The antibody Fv covered a largely helical surface of peptidase S24 from Sphingomonas, where prolines, leucines and phenylalanines lay among arginines, a lysine and short loops. Every structure and every effect on binding described here was computed rather than measured.

Target, possibly a single domain of the protein: MKTSVAATPDQVRETLRSLAKENRVPLAPLSRMVGRPSDYLSRFVRGERGDGLKANEQDLLAKFFRVDPRLFGARQEREP

Starting Fv: VH: EVQLVESGGGLVKPGGSLRLSCAASGFTFKDAVMHWVRQTPEKRLEWVATIFAGGGSTYFPDSVKGRFTISRDNAKNSLYLQMNSLRAEDTAVYYCARMGFSLSEGDFGGMNVWGQGTTVTVSS VL: DIVMTQTPLSLSVTPGQPASISCKSSQRLVDSDGFNALNWYLQKPGQSPQLLIYYASNRASGVPDRFSGSGSGTDFTLKISRVEAEDVGVYYCMQGLGKYYTFGGGTKVEIK

The predicted pose of the binder on its target:
């Protein structure tokens, strides 16, 4: 079954963009929150970085927005 | 209640060392970005160190890089600043500060909690 | 280094009158999403600094609506619509672009 596929980097970009816009949160302080330079998340959202978010970044963003970290690319379960 | 309390300040001679502590309470310390900011006798504010959550990446301005080390003990809710090779220009009140982290507080991205400060005097 | 210049150095205000403080940066503070990485702090006599304004125009929790921030790019202003006795102290702007922070030199506000 293919029903529990992790969010792709593009899906994560749209999720972050939407949550930040809905909550009126600038990406720069979120970048610093996850331990990165202030432009890290804006560059990610614009597609200037091809890789997804790191596991700790997924967790911190999910805690901040109070959402499931799988929306940021985390996997709850490992595939055998 | 969110609270930060610094300690460890004192009088030290040039070339000496001092370790400052900051005790945190009332928030999830391990998830917070923490800073040290100093205020000189001329009342200028100068940022001196940052330690991030997670892996604990650290950043310093050139004026203290190589002389100061920032660290944290998440189990003890404590932040530290190790200051070596102290100079007269390091004389200041040292504050620990937390970056804003919560949607419910509405003030993320700034240093929204500060301690009372601890005084460091570097003098012959 | 990004240099932050505040004017005036001091300001003496009659209670109930407006006050305005300028902060200019040596570089643009706007990030790629259009937000300005400029914060304002107040240090009241005998107290630690407290956050007033984040990202140029957002009031921090508990800050009265008589405080407002404006500006973009390199030019920023903090306004107090009606100064009260509790507003005395030193006001600092701070830039947070990148991983480094720099503060302005401060503006002392007094009641006359």

Numbering runs sequentially along each chain, not by an antibody scheme. Binder residues are marked heavy or light, and all others belong to the target.

## Mutant 1: heavy 52 and 102

Heavy F52->L in CDR-H2 came with heavy S102->Y in CDR-H3. The phenylalanine had rested on target R32 and G35, while the serine only grazed F64. The pair ranked higher than the start and became the running best. The leucine kept both contacts and added R36, and the tyrosine lay against K63, although light S32 lost its hydrogen bond to target S42. Added packing probably helped, but neither mutation was tested alone.

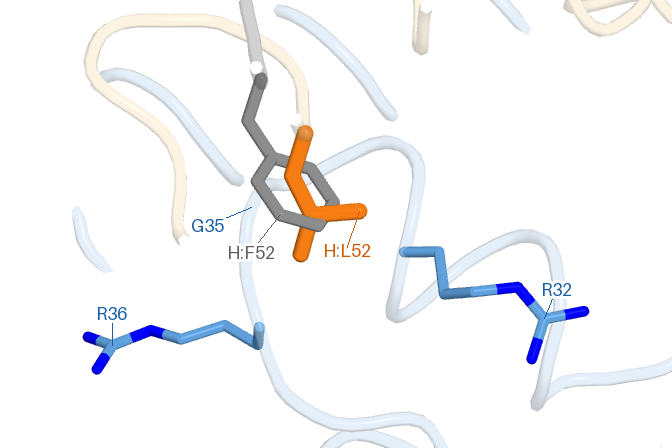
Heavy F52->L beside target R32, G35 and R36, with the old side chain gray, the new one orange and target residues blue. Throughout, dashed lines are the polar contacts of just the one model drawn; the text counts only contacts that most of the models share.

## Mutant 2: heavy 33

Heavy V33->I added one carbon to a CDR-H1 side chain that sat against target R32. The mutant was predicted to bind more weakly than the running best and was dropped. It gave no reliable pose, so crowding beside the arginine was only a possible explanation.

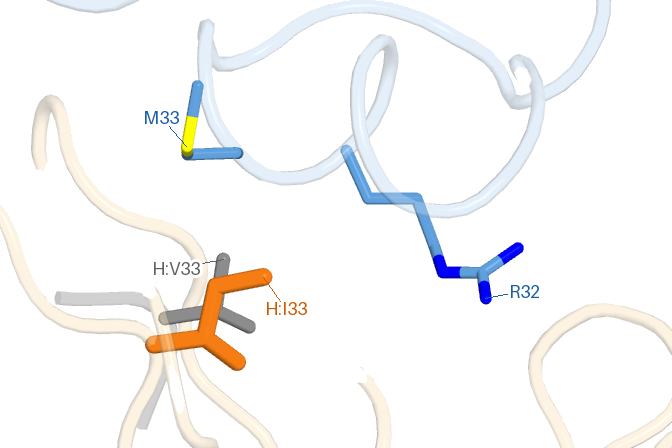
Heavy V33->I with target R32 and M33.

## Mutant 3: light 33

Light D33->W replaced a CDR-L1 aspartate that touched target L27 and hydrogen-bonded to its backbone. This scored below the running best, and the aspartate stayed. The complex could not be modelled with confidence. Tryptophan is much bulkier and cannot accept a hydrogen bond as a carboxylate does, and either difference may have mattered.

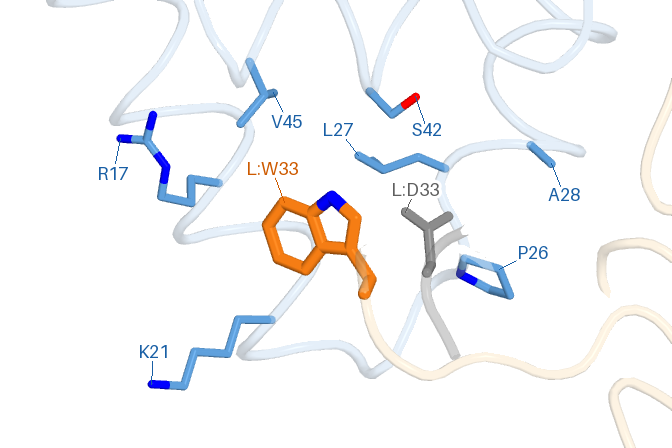
Light D33->W among target residues including P26, L27, A28 and S42.

## Mutant 4: heavy 59 and 104

Heavy Y59->F in CDR-H2 was paired with heavy S104->Y in CDR-H3. The old residues had only brushed target P37 and R66, respectively. The ranking hardly moved, and neither mutation was kept. The phenylalanine made no lasting contact, the new tyrosine leaned on R66, and light S32 regained its bond to target S42. These added contacts apparently counted for little.

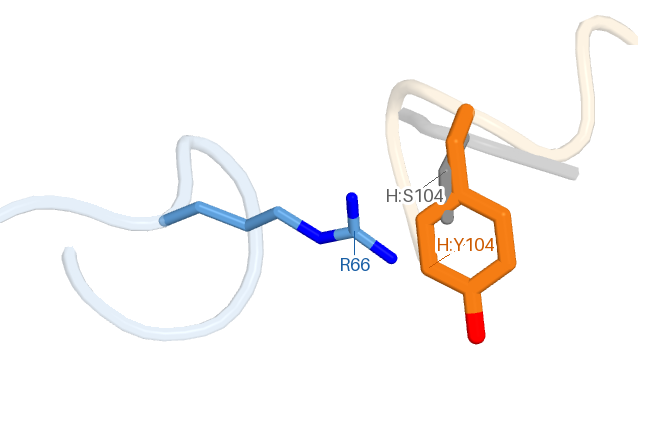
Heavy S104->Y next to target R66.

## Mutant 5: heavy 104 and light 31

Heavy S104->E was combined with light D31->I in CDR-L1. The serine had marginal contact with target R66, and the aspartate with P26 and A28. Predicted binding was far worse than for the running best, so both mutations were discarded. No dependable pose emerged, and the slight original contacts did not explain so large a loss.

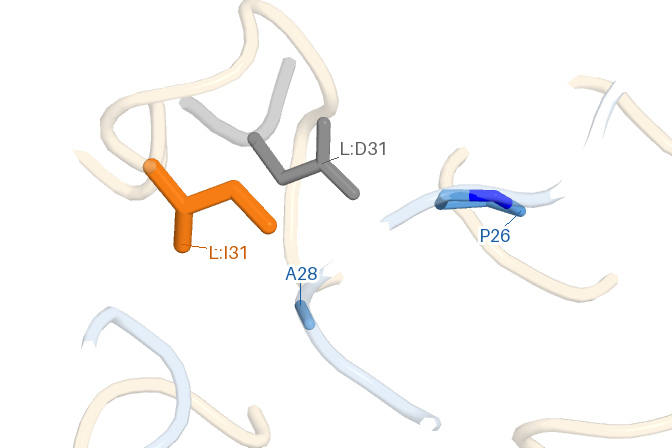
Light D31->I with target P26 and A28.

## Mutant 6: heavy 53 and light 33

Heavy A53->I enlarged a CDR-H2 residue just within reach of target R32, M33 and G35, and light D33->F replaced the aspartate bonded to the L27 backbone. The mutant ranked lower and was set aside. Its placement was uncertain. Both aromatics tried at light 33 had now accompanied a decline, consistent with a useful hydrogen bond there, though the isoleucine could also have contributed.

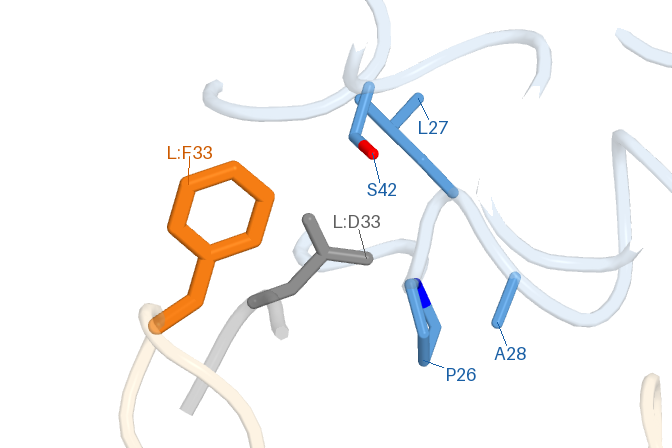
Light D33->F, laid onto the earlier design's pose, with target P26, L27, A28 and S42.

## Mutant 7: heavy 103 and light 101

Heavy L103->N in CDR-H3 came with light Y101->W in CDR-L3. In the running best, the leucine lay against target N23 and F64, and the tyrosine skimmed R32. Together the mutations were predicted to destabilize the complex, and neither was retained. The new contacts could not be assigned reliably. A polar amide would plausibly suit the F64 ring less than leucine did, but the larger tryptophan may also have fitted poorly.

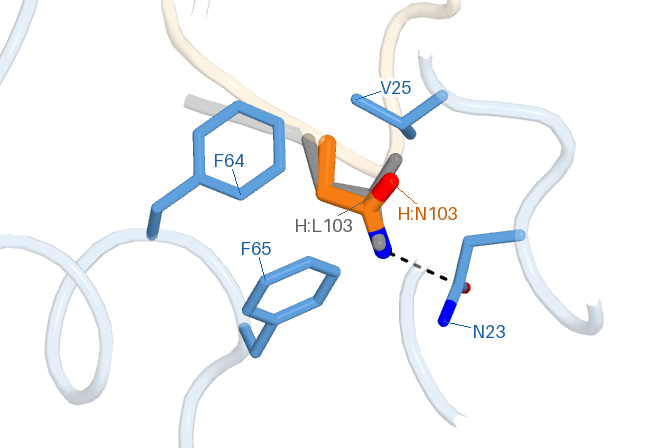
Heavy L103->N with target N23, V25, F64 and F65.

## Mutant 8: light 101

Light Y101->V put a small, branched side chain in place of the ring that skimmed target R32. It scored about level with the running best and was not adopted. Valine made no persistent target contact, while the bond from light S32 to target S42 returned. The ring therefore seemed dispensable in this background.

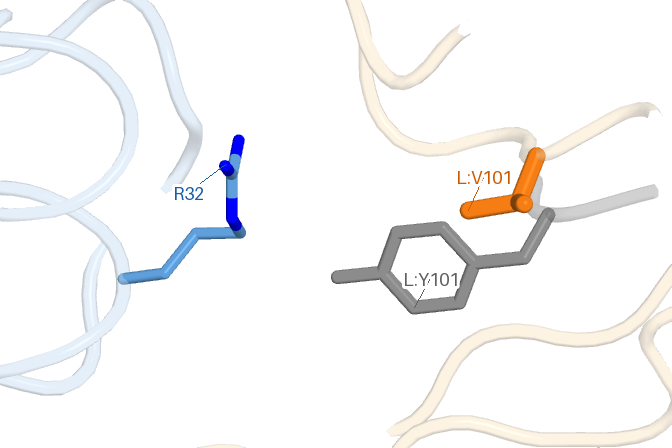
Light Y101->V near target R32.

## Mutant 9: heavy 31

Heavy D31->P changed a CDR-H1 aspartate that touched target L60 and formed a salt bridge with K63. The mutant was predicted to bind worse and was dropped. No trustworthy pose was available. Proline removes the charge and restricts the backbone, so either the missing ion pair or an altered loop could have been responsible.

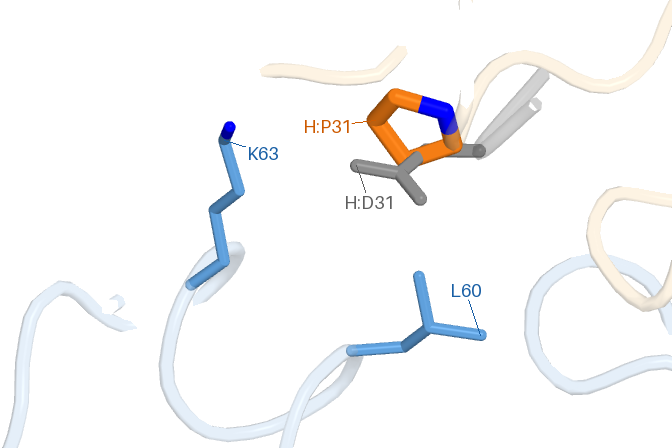
Heavy D31->P with target L60 and K63.

## Mutant 10: heavy 99

Heavy M99->E placed an acid at the base of CDR-H3, where methionine had made only glancing contact with target P29 and M33. This mutant was predicted to bind far more tightly and became the running best. The glutamate formed a salt bridge with target R32. Heavy A53 also settled against M33 and heavy F108 against P26, while heavy D31 lost its contact with L60 and heavy F108 its contact with L30. The gain most likely came from giving a countercharge to an arginine already flanked by the nonpolar heavy V33 and heavy L52.

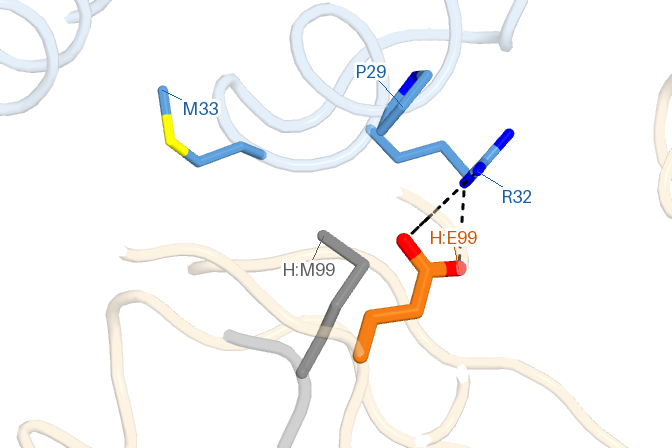
Heavy M99->E with target P29, R32 and M33.

## Mutant 11: heavy 101

Heavy F101->T shrank a CDR-H3 residue that lightly touched target M33 and F64. It ranked lower than the new running best, so phenylalanine stayed. Threonine kept the same faint contacts, but heavy F108 shifted from target P26 to L30, and light Y101 gained a hydrogen bond to R32. The ring may have helped by supporting the shape of its own loop.

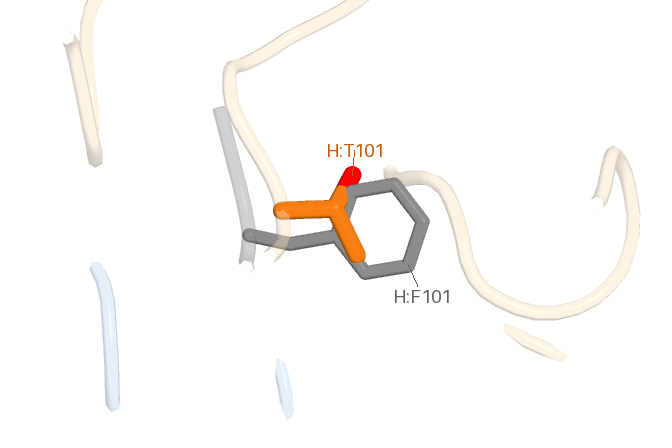
Heavy F101->T, with no target residue close enough to be drawn.

## Mutant 12: heavy 52

Heavy L52->E introduced a charge where leucine lay across target R32, G35 and R36. The result scored far below the running best and was rejected. Glutamate still touched G35 and hydrogen-bonded to the R36 backbone, but it no longer packed against either arginine and formed no salt bridge. That hydrogen bond probably could not repay the cost of stripping water from a carboxylate.

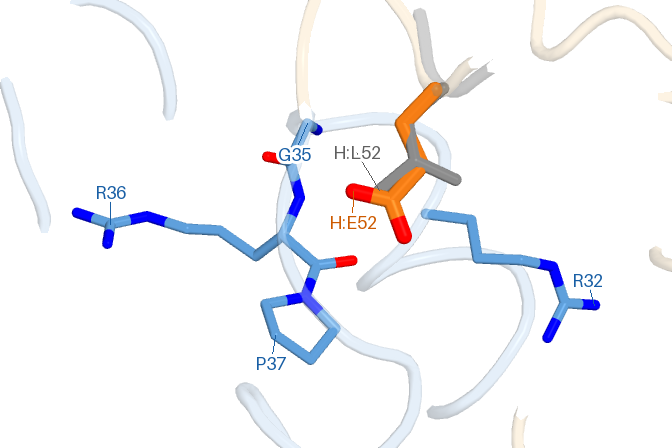
Heavy L52->E with target R32, G35, R36 and P37.

## Mutant 13: heavy 33

Heavy V33->Q exchanged the valine against target R32 for a longer, polar residue. Binding was predicted to be much weaker, and valine was retained. Glutamine still reached R32, but heavy A53 came away from M33 and heavy F108 moved from P26 to L30. Taken with the isoleucine result, this suggested a space suited to a small side chain, where larger ones disturbed their neighbors.

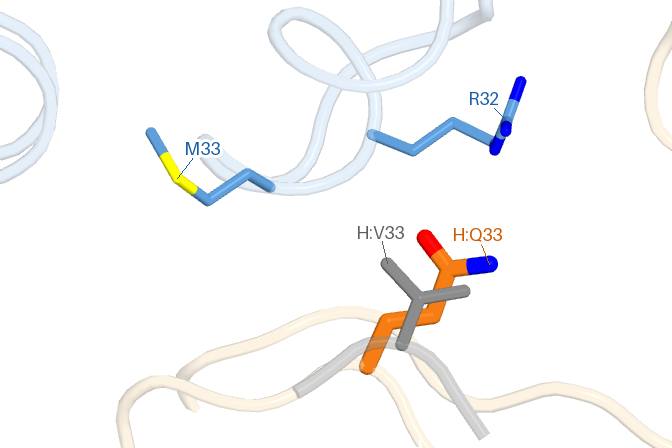
Heavy V33->Q beside target R32 and M33.

## Mutant 14: light 99

Light K99->D reversed the charge of a CDR-L3 residue that had no stable contact with the target. The mutation was predicted to stabilize the complex and was carried into the running best. Aspartate nestled against target P37 and S38, hydrogen-bonding to both the backbone and the side chain of S38. A short acceptor appeared to fit this loop, and removing a positive charge near an arginine-rich surface may also have helped.

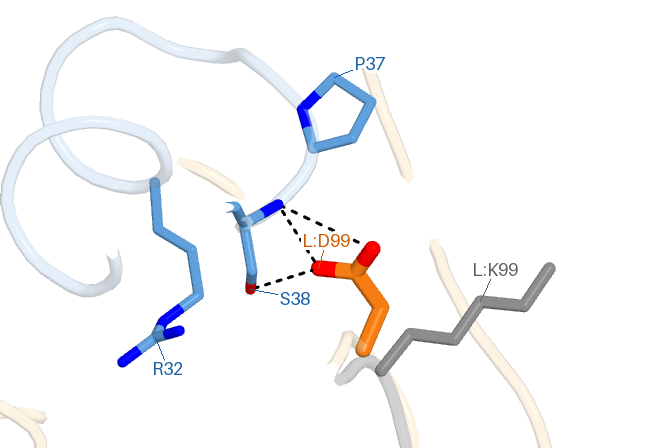
Light K99->D with target R32, P37 and S38.

## Mutant 15: heavy 52 and light 55

Heavy L52->E was combined with light Y55->G in CDR-L2. The leucine had covered target R32, G35 and R36, and the tyrosine had rested on P26 and P29. The pair ranked far lower and was not kept. This time glutamate preserved the leucine's contacts and bonded to the R36 backbone, while glycine lost touch with both prolines. Heavy E99 gained packing against R32, and heavy L103 lost it against F65. Charge burial and the missing ring were both plausible costs, though the glycine's share was not isolated.

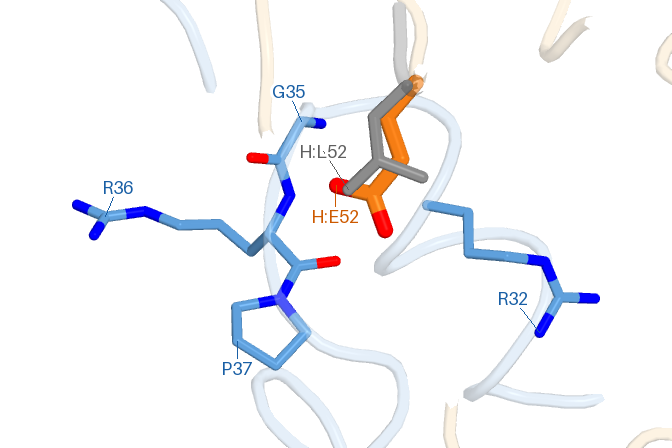
Heavy L52->E in the double mutant, with target R32, G35, R36 and P37.

## Mutant 16: heavy 30 and 99

Heavy K30->W replaced a CDR-H1 lysine close to the like charge of target K63, and heavy E99->D shortened the acid paired with R32. The mutant was predicted to bind much worse, leaving the running best unchanged. Neither new residue held a target contact. Heavy F101 moved onto V25, P29 and L30, while heavy L103 left N23, F64 and F65. Aspartate was probably too short to sustain the salt bridge, although an effect of the tryptophan could not be excluded.

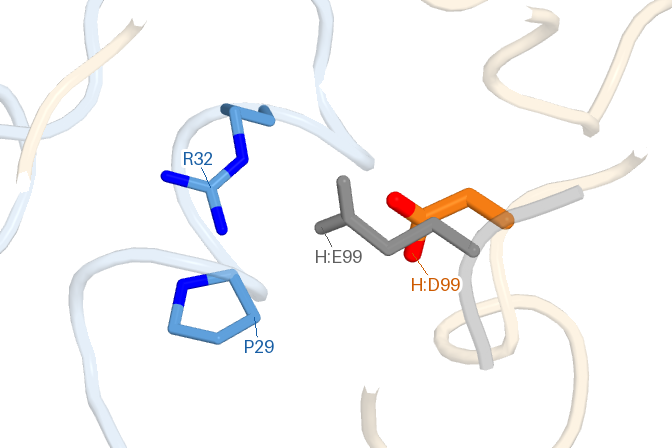
Heavy E99->D with target P29 and R32.

## Mutant 17: light 99

Light D99->G removed the side chain that touched target P37 and hydrogen-bonded to S38. It scored below the running best, and aspartate was kept. Glycine bonded to S38 through its own backbone, but light G98 lost its equivalent bond. Since both lysine and glycine ranked beneath it, the aspartate seemed to contribute more than the mere absence of a positive charge.

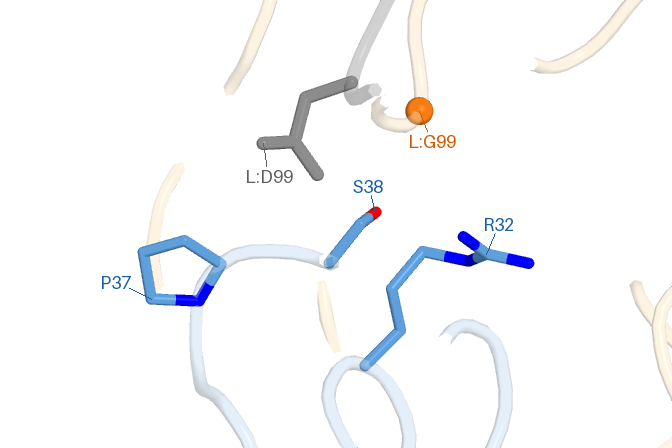
Light D99->G with target R32, P37 and S38.

## The final design and what the target favored

Mutant 14 was the overall best and ranked far higher than the start. It carried heavy F52->L, heavy M99->E, heavy S102->Y and light K99->D.

Final Fv: VH: EVQLVESGGGLVKPGGSLRLSCAASGFTFKDAVMHWVRQTPEKRLEWVATILAGGGSTYFPDSVKGRFTISRDNAKNSLYLQMNSLRAEDTAVYYCAREGFYLSEGDFGGMNVWGQGTTVTVSS VL: DIVMTQTPLSLSVTPGQPASISCKSSQRLVDSDGFNALNWYLQKPGQSPQLLIYYASNRASGVPDRFSGSGSGTDFTLKISRVEAEDVGVYYCMQGLGDYYTFGGGTKVEIK

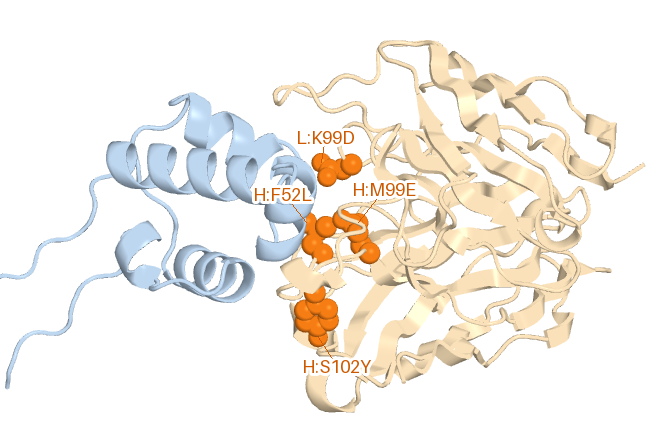
The whole final complex, with the target pale blue, the binder pale orange and the side chains that differ from the start as orange spheres.

The predictions favored an interface built around target R32, with a glutamate at heavy 99 long enough to pair with it, and a small valine at heavy 33 and a nonpolar leucine at heavy 52 alongside. They also favored aspartates with specific partners: light 99 with S38, light 33 with the L27 backbone, and heavy 31 with K63. Heavy L103, heavy F108, light F35 and light Y55 together covered the nonpolar patch of V25, P26, P29, F64 and F65, though none was tested alone. Phenylalanine was preferred to threonine at heavy 101 despite little direct contact.

The predictions disfavored larger residues at heavy 33, an aromatic at light 33, proline at heavy 31 and, less certainly, a shorter acid at heavy 99. Nearby arginines were not reason enough to add negative charge, as glutamate at heavy 52 showed. Acids were favored where they reached a polar partner without taking the place of a well-packed nonpolar side chain.